Student: The target is a DUF4314 domain-containing protein from bacteria, and its site poses a mixed chemical problem. Acidic Asp32, Asp49, Glu69 and Asp70 share it with basic Arg31 and Arg61 and with greasy Leu7, Ile50 and Leu63. A binder has to pair charges and cover grease at once. Ours is an antibody Fv, with VH and VL each numbered sequentially from its own first residue.

Target sequence: MNEWERLHQQAKRYQTEYPPGTRIMLLSTGRDPNPVEDQTRGTVKVVDDIGTLHCSFDNGRSLGVVPGEDSFRKLTEEELAEEQESGMTEDQGPVMGM

Starting VH and VL: VH: QVQLKQSDAELVKPGASVKISCKASGYSFTYVLIHWVKQKPEQGLDWIGYIYLEYGVTKYNEKFKDKVTLTADKSSSTASMHLNSLTSEDSAVYFCKRTHKDNFYWGQGTTLTVSS VL: DILMTQSHKFMSTSVGDRVSITCKASQDVFGFLAWYQQKPGRSPKVLIYSASFRYTGVPDRFTGSGSGTDFTLTISNVQSEDLTDYFCQQYLYLPLTFGVGTKLELK

Predicted structure:
């Protein structure tokens, strides 16, 4: 199997493993002059033909996560449950900063 | 530090072929997609396709697939765009560009004029 | 293909003014939106990426805002060198698509 076939098969696996809507946590970014902070959570929007995960992060940043350069993981079932619970609590009171 | 240097302007006759080159420097060749974009006056920008420089893997916008061939020479860090069967509709400025995460780099552009 | 629409091809302003240029995507691009400035005969210069993040070296008077499908580039305290072309680009989906541009002119 040549190196392109290996990359293409990996990209297909990632497209299945990280469908649109998948919640992830960014653990570290590689070489990026403006990195997203470690442990920032994000949502996968699309996995492209070379396996890059294009994510919208909760801090407002939109960034491609490159497997092999960046470290990340899916949120656990416990973390997903906590997100649903936090979304329903008064901790999400409006930010009135006006 | 990253630079994309394109070949000089071309004046060619209808029916000819042309090669426009884009040499990347200042960054690892193995981590980049080189995109190509066509700009006609008053018509905005059209994405032509990309090439993954390390492996020569390409993807084309369907509207350009029969017009354009993209190639790469890893040893010289150079991507090239070949345009065939030129007509006046191919007269434009052609840019190579590279985007890796939030790093946006454009070549200086290569003007192609197709004239009888 | 995602259509990027800039509703005004031309906008008139004066030096010192505040102007806002709009861009609408035909579907959500999830913040993968860049703004460019382009002077005649030059390559595009990125001003804003990720919808609202200023690129390195870009003056503070340039601000990007918006989300979903509606995006705005705002230029405060317009300078004479700002009287040129601006266009948006979504860079999430292929084919990459661009707005046709808005030319900022002296009133």
């Amino acid at each position: 199997m040549n190196e392109w076939e290996r990359l293409h098969q990996q990209a297909k696996r990632y497209q299945t493993e990280y469908p649109p809507g998948t919640r992830i946590m960014l653990l570290s970014t590689g070489r990026d002059p403006n990195p997203v902070e470690d442990q920032t959570r994000g949502t996968v929007k699309v996995v492209d033909d070379i396996g890059t995960l294009h994510c919208s992060f909760d801090n407002g940043r939109s960034l491609g996560v490159v497997p092999g350069e960046d470290s990340f993981r899916k949120l656990t079932e416990e973390e997903l449950a906590e997100e649903q619970e936090s979304g329903m609590t008064e901790d999400q009171g409006p930010v009135m900063g006006m | 530090q990253v630079q994309l240097k394109q070949s000089d302007a071309e004046l060619v006759k209808p029916g000819a072929s042309v090669k426009i080159s884009c040499k990347a420097s200042g960054y690892s060749f193995t981590y980049v997609l080189i995109h190509w974009v066509k700009q006609k006056p008053e018509q905005g920008l059209d994405w032509i396709g990309y090439i993954y420089l390390e492996y020569g893997v390409t993807k084309y916008n369907e509207k350009f697939k029969d017009k354009v061939t993209l190639t790469a020479d890893k040893s010289s860090s150079t991507a090239s765009m070949h345009l065939n069967s030129l007509t006046s509709e191919d007269s434009a400025v052609y840019f190579c560009k590279r985007t890796h995460k939030d790093n946006f780099y454009w070549g200086q552009g290569t003007t192609l004029t197709v004239s009888s | 293909d995602i259509l990027m629409t800039q509703s005004h091809k031309f906008m008139s302003t004066s030096v010192g003014d505040r102007v806002s240029i709009t861009c609408k995507a035909s579907q959500d691009v999830f913040g993968f939106l860049a703004w460019y400035q382009q002077k005649p005969g030059r390559s595009p210069k990125v001003l804003i990426y990720s919808a609202s993040f200023r690129y390195t070296g870009v003056p503070d008077r340039f601000t990007g805002s918006g989300s979903g499908t509606d995006f705005t580039l705002t230029i405060s305290n317009v300078q004479s060198e700002d009287l040129t072309d601006y266009f948006c680009q979504q860079y999430l989906y292929l084919p990459l698509t661009f707005g046709v541009g808005t030319k900022l002119e002296l009133k």

How does the starting design meet that problem?

Tutor: In the model, VH Lys101 faces Glu69 and Asp70, VH Asp102 pairs with Arg61, and VL aromatics cover much of the rest. Structures and verdicts alike are computed: a model's score for the predicted interface sorts the mutants, not a laboratory assay, so real binding remains unknown.

Student: Will VL S50H, in CDR-L2, let the binder engage the target more strongly?

Tutor: No, far less strongly, by prediction, so the start remains the best design so far. The Ser50 side chain hydrogen-bonds to the backbone of target Ser62. With His50 the model settles on no trustworthy pose, so the new contacts can't be read. Perhaps the larger side chain doesn't fit where the small serine sits.

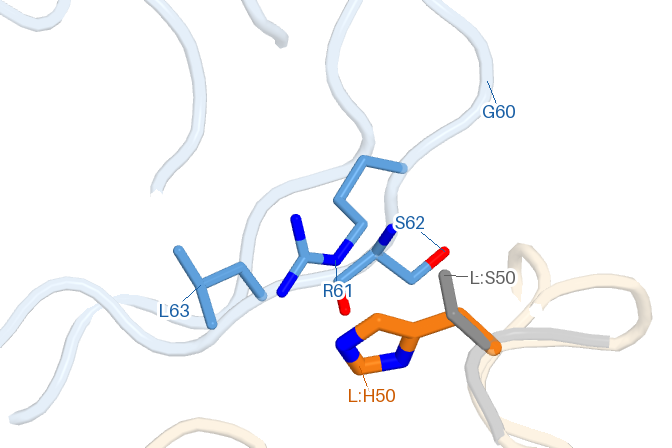
VL S50H laid onto the earlier design's pose, with the old side chain in gray, the new one in orange and target residues Gly60, Arg61, Ser62 and Leu63 in blue. Only one of the repeated predictions is pictured each time, with dashes for its possible hydrogen bonds; the discussion ignores those that don't recur across predictions.

Student: Is the VH N103V mutant, edited in CDR-H3, a better binder than the best design so far?

Tutor: No, the model puts them on par, and the best design so far stays as it is. Asn103 packs against target Pro33, while Val103 only grazes it. Since weakening that contact changes so little, it probably contributes little here.

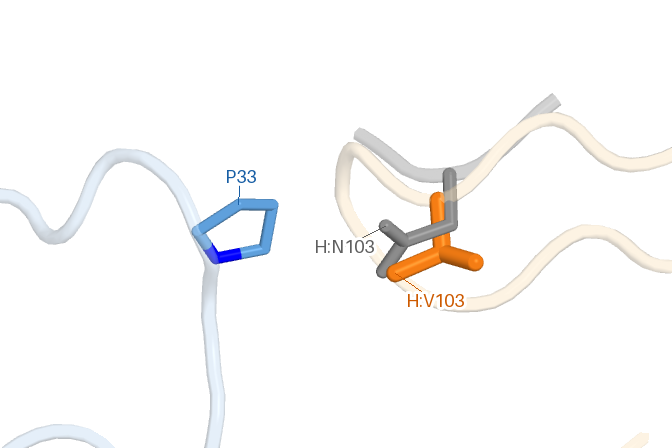
VH N103V beside target Pro33.

Student: Imagine a binder that differs from the best design so far only by VH Y52W + VL F32R + VL S50M. How would its affinity compare?

Tutor: Much lower predicted affinity, so nothing is carried forward. Before the edits, Tyr52 in CDR-H2 packs on target Leu7, Phe32 in CDR-L1 covers His54, Cys55, Ser62 and Leu63, and Ser50 bonds to the Ser62 backbone. The mutant has no reliable pose. Arginine puts a charge where an aromatic ring was packing, which may hurt, but the three edits can't be separated.

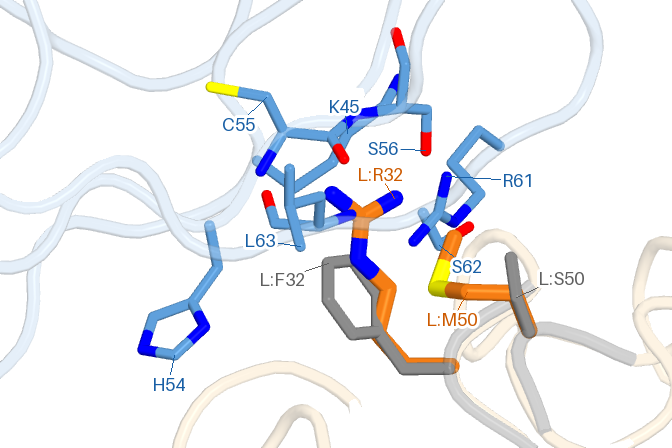
VL F32R and S50M laid onto the earlier design's pose, near target Lys45, His54, Cys55, Ser56, Arg61, Ser62 and Leu63.

Student: Does VL G31Y, in CDR-L1, reduce how well the binder holds onto the target?

Tutor: Yes, the predicted hold drops sharply, and the edit is dropped. Gly31 uses its backbone to hydrogen-bond target Ser62. The model can't place the Tyr31 mutant with confidence. Tyrosine has a backbone too, so the likelier problem is its bulk.

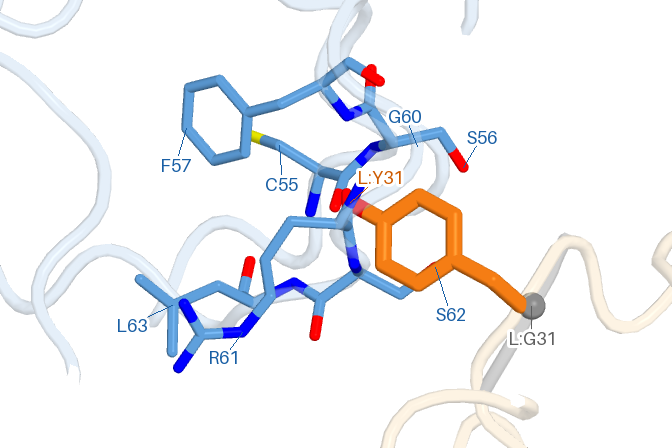
VL G31Y laid onto the earlier design's pose, near target Cys55, Ser56, Phe57, Gly60, Arg61, Ser62 and Leu63.

Student: Will VL F53W, in CDR-L2, let the binder engage the target more strongly?

Tutor: No, about as strongly, according to the model, so the start is still the best design so far. Phe53 and Trp53 both pack on target Arg61, which suggests that either large aromatic serves there. Across the interface, VH Leu33 loses its packing on Ile50, at no visible cost to the prediction.

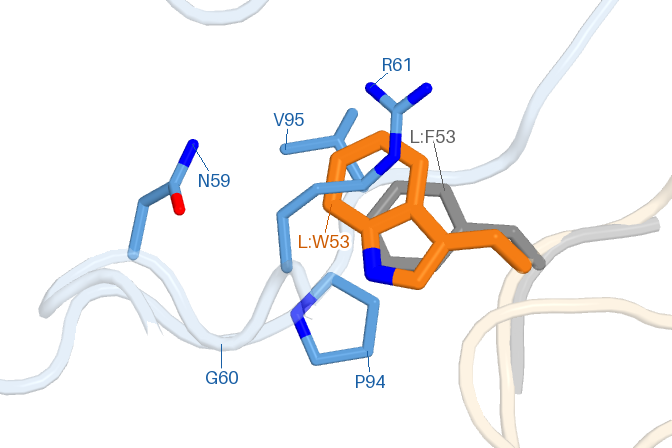
VL F53W near target Asn59, Gly60, Arg61, Pro94 and Val95.

Student: Is the VH L33F mutant, edited in CDR-H1, the better binder?

Tutor: Yes, it's predicted to be better by a wide margin, and it becomes the best design so far. Leu33 and Phe33 both pack on target Ile50, and the larger ring may simply cover more of that greasy side chain. Elsewhere, VH Asn103 gains hydrogen bonds to Asp32 and Asn34, VL Tyr49 now packs on Arg61, and VH Lys101 loses its packing on Val66.

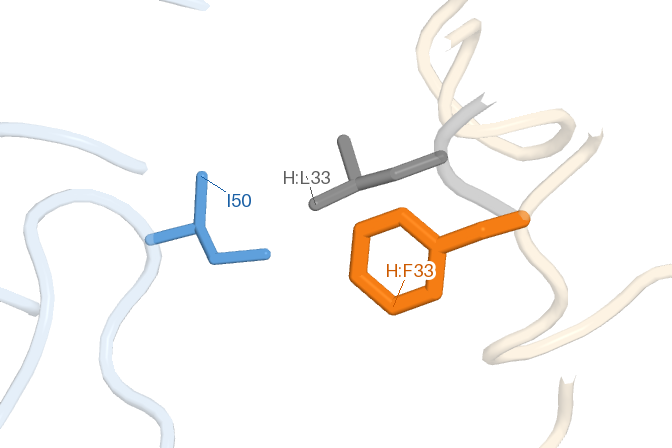
VH L33F beside target Ile50.

Student: Now add only VH F29Y, also in CDR-H1, to that design. How would its affinity compare?

Tutor: Much lower, by prediction, so L33F alone is kept. Phe29 has no steady target contact, whereas Tyr29 packs on Arg31 and hydrogen-bonds to Glu69. VH Tyr27 and His100 also reach Arg31. In exchange, VH Tyr31 loses Val66 and Glu69, and VH Tyr52 loses Leu7. The new polar contacts probably don't repay that lost packing.

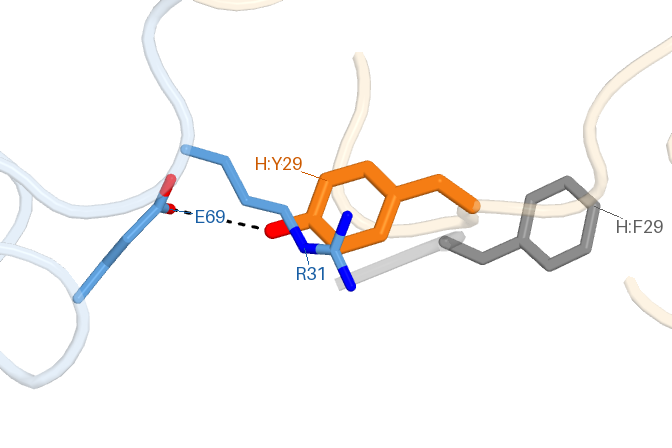
VH F29Y near target Arg31 and Glu69.

Student: Does VL F30L, in CDR-L1, reduce how well the binder holds on?

Tutor: Yes, the computed hold is greatly reduced, and the best design so far is unchanged. Phe30 packs on target Lys45, while its backbone hydrogen-bonds to Ser56 and Ser62. No dependable pose emerges for Leu30. Leucine lacks the aromatic ring that can interact favorably with a positive lysine, a plausible reason for the loss.

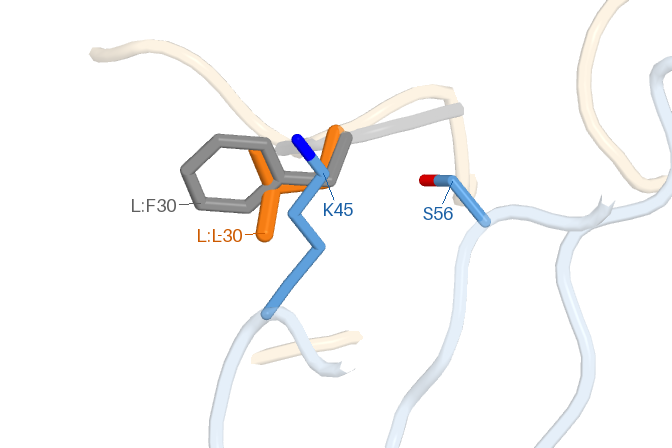
VL F30L laid onto the earlier design's pose, near target Lys45 and Ser56.

Student: Will VH T30I + VH Y31K + VL L92Q let the binder engage the target more strongly?

Tutor: No, far less strongly in the model, so all three edits are left behind. In CDR-H1, Thr30 has no steady target contact, but Tyr31 packs on Val66 and Glu69. In CDR-L3, Leu92 packs on Val46 and His54. The mutant's own contacts are too uncertain to read. Polar glutamine is a poorer match for greasy Val46, which may contribute, though nothing here isolates it.

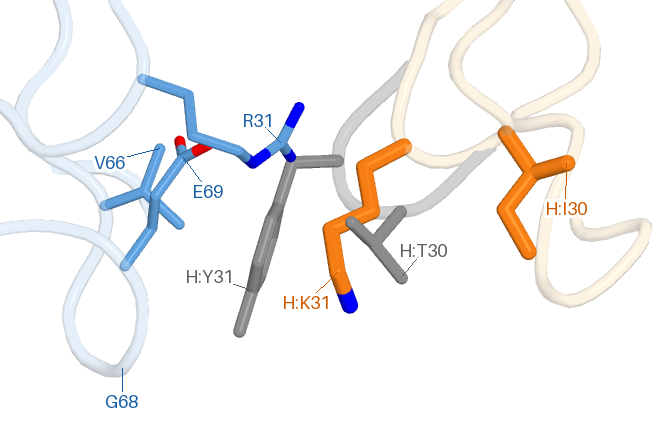
VH Y31K and T30I laid onto the earlier design's pose, near target Arg31, Val66, Gly68 and Glu69.

Student: Then take position 31 by itself. Is the VH Y31I mutant a better binder than the best design so far?

Tutor: No, it's predicted to be a poorer one, plainly so, and Tyr31 stays. Ile31 loses the packing on target Val66 and only brushes Glu69. Isoleucine is greasy enough for Val66 but smaller than tyrosine and without its ring, so size probably matters here.

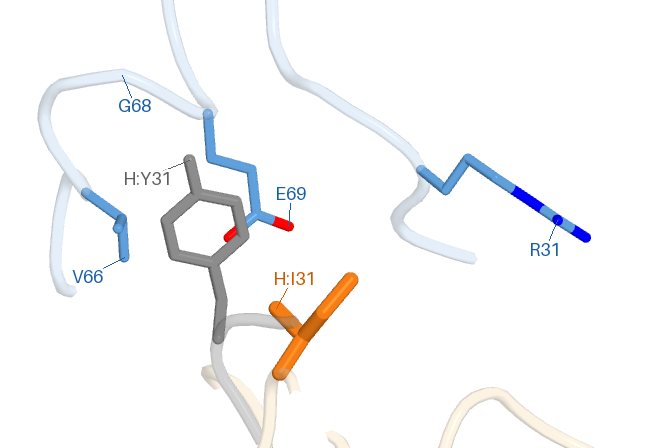
VH Y31I near target Arg31, Val66, Gly68 and Glu69.

Student: Suppose the only differences are VH K101G + VH D102Y + VL Y91R. How would the affinity compare?

Tutor: Much lower predicted affinity, so the best design so far stands. In CDR-H3, Lys101 packs on target Asp32 and Leu63 and forms salt bridges with Glu69 and Asp70, while Asp102 forms one with Arg61. Tyr91, in CDR-L3, hardly meets Ser62. The mutant's pose isn't reliable. Two edits remove charges that match the target's, a likely cause, but the trio can't be untangled.

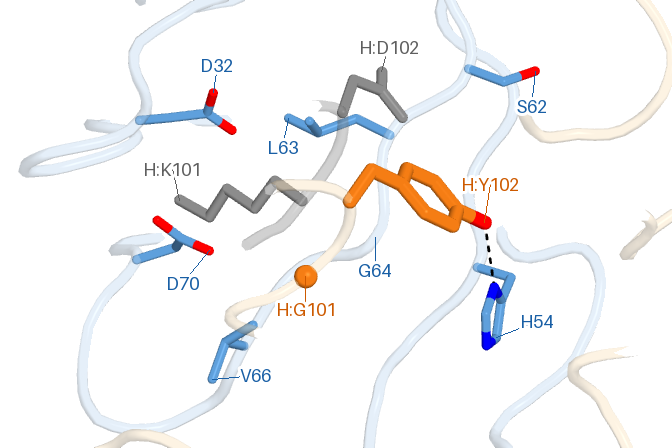
VH K101G and D102Y near target Asp32, His54, Ser62, Leu63, Gly64, Val66 and Asp70.

Student: Does VH Y50L, in CDR-H2, reduce how well the binder holds onto the target?

Tutor: Yes, the model expects a large reduction, and Tyr50 is retained. Yet Tyr50 only skims target Ile50, and the Leu50 mutant has no pose firm enough to interpret. The contacts don't explain so large a loss.

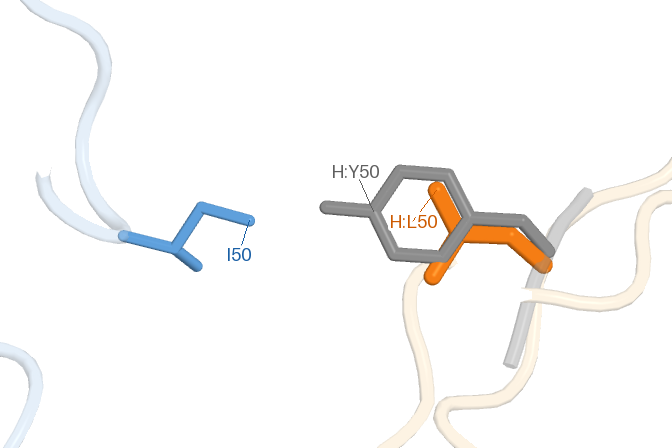
VH Y50L laid onto the earlier design's pose, beside target Ile50.

Student: Will VH K101W alone let the binder engage the target more strongly?

Tutor: No, far less strongly, by prediction, and Lys101 stays. This tests one of the earlier trio's positions by itself. Lysine makes salt bridges with target Glu69 and Asp70 and packs on Asp32 and Leu63. Tryptophan has no positive charge to offer those acids, which probably accounts for much of the loss, although the mutant's pose is too unsure to show it.

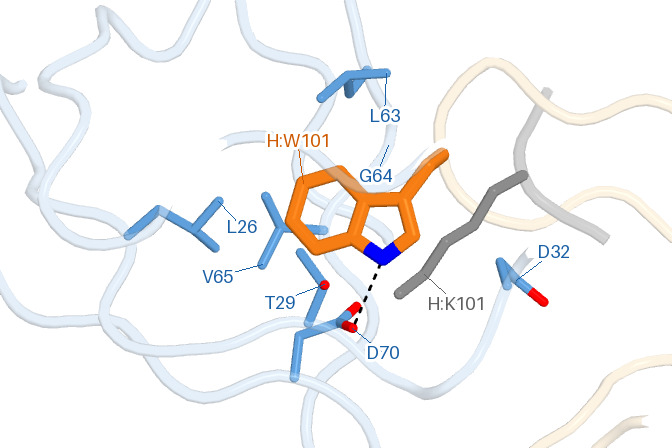
VH K101W near target Leu26, Thr29, Asp32, Leu63, Gly64, Val65 and Asp70.

Student: Is the VH Y52L mutant, edited in CDR-H2, the better binder?

Tutor: Yes, the model ranks it plainly better, so the best design so far now carries L33F + Y52L in VH. The contacts don't explain why. Tyr52 packs on target Leu7 and Ile50, while Leu52 merely grazes both. VH Thr30 gains a hydrogen bond to Glu69, but VH Lys101 loses its salt bridge with that same residue.

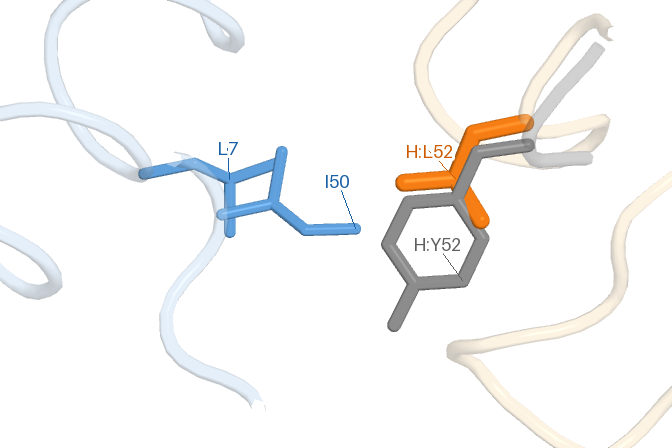
VH Y52L near target Leu7 and Ile50.

Student: From that design, change only VH Y31L + VH D102G + VL Y49F. How would the affinity compare?

Tutor: Much lower, the model predicts, so none of the three is kept. Tyr31 packs on target Ile50 and Val66, and hydrogen-bonds to the Ile50 backbone and, through its own backbone, to Glu69; Leu31 packs only on Leu7. Asp102 gives up its salt bridge with Arg61, leaving Gly102 with a backbone hydrogen bond to Asn34. Phe49, in the VL framework, keeps Tyr49's packing on Arg61 and adds Asn34. VH Lys101 even regains its salt bridge with Glu69. Losing the Arg61 charge pair may matter most, but the edits came together.

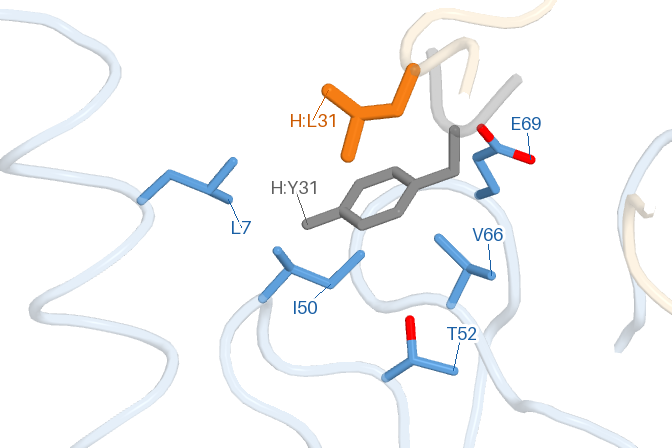
VH Y31L near target Leu7, Ile50, Thr52, Val66 and Glu69.

Student: Does VH F29Y + VL G31N + VL L94P reduce how well the binder holds on?

Tutor: No, the predicted hold becomes plainly firmer, and all three edits are carried forward. Tyr29 packs on target Arg31 and Pro33, where Phe29 only grazes Arg31 and Glu69. The Asn31 side chain hydrogen-bonds to Ser56 and to the backbones of Gly60 and Arg61, while its own backbone keeps the bond to Ser62. Position 94, in CDR-L3, has no steady target contact before or after. VL Phe30 loses its backbone hydrogen bonds, but VH Val57 gains packing on Glu3 and Leu7. Asparagine's small polar side chain probably suits this polar stretch, though the gain belongs to the trio.

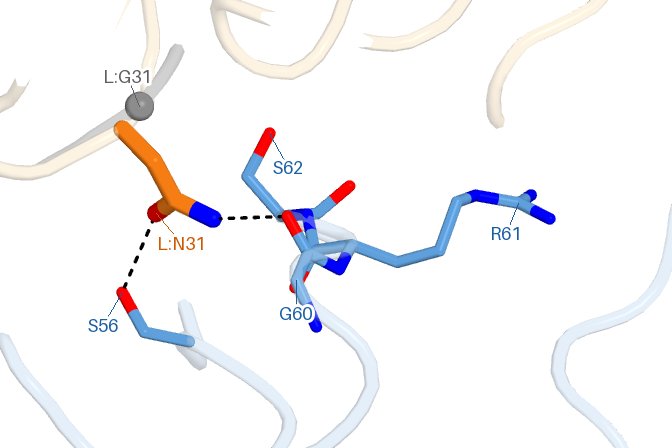
VL G31N near target Ser56, Gly60, Arg61 and Ser62.

Student: No edits remain. Which design comes out on top?

Tutor: That last mutant, with F29Y + L33F + Y52L in VH and G31N + L94P in VL. It is predicted to be far better than the start.

Final VH and VL: VH: QVQLKQSDAELVKPGASVKISCKASGYSYTYVFIHWVKQKPEQGLDWIGYILLEYGVTKYNEKFKDKVTLTADKSSSTASMHLNSLTSEDSAVYFCKRTHKDNFYWGQGTTLTVSS VL: DILMTQSHKFMSTSVGDRVSITCKASQDVFNFLAWYQQKPGRSPKVLIYSASFRYTGVPDRFTGSGSGTDFTLTISNVQSEDLTDYFCQQYLYPPLTFGVGTKLELK

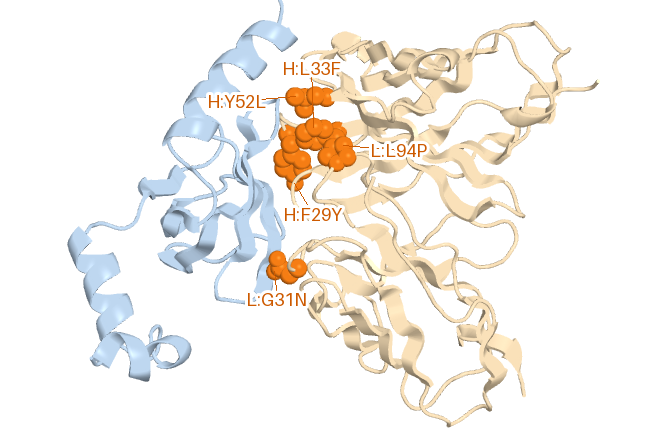
The whole final complex, with the target in pale blue, the binder in pale orange and the side chains that differ from the start as orange spheres.

Student: So what does this target want from a binder?

Tutor: On the VH side, the predictions favor a positive residue at 101, facing Asp70 and packing by Asp32 and Leu63; tryptophan fails there alone, and glycine fails in company. A negative residue at 102 suits Arg61, though its replacements were only tried in groups. They favor phenylalanine at 33 against Ile50 and tyrosine at 31 near Val66 and Glu69. Isoleucine at 31 is worse alone, and leucine and lysine appear only in failed groups. Keep Tyr50, and prefer leucine to tyrosine at 52, though the contacts explain neither. Position 103 tolerates valine.

On the VL side, the predictions favor an aromatic at 30 by Lys45, and phenylalanine or tryptophan at 53 against Arg61. Phe32 and greasy Leu92 look worth keeping, but their replacements were never tested alone. Near Ser62, keep serine at 50 and a small residue at 31: glycine works, tyrosine doesn't, and asparagine belongs to the winning trio.

Avoid bulk beside Ser62 and the loss of Lys101's charge. Be wary, too, of judging an edit apart from its background: VH F29Y does badly when added to L33F alone, yet it sits in the best design once Y52L is present and two VL edits join it.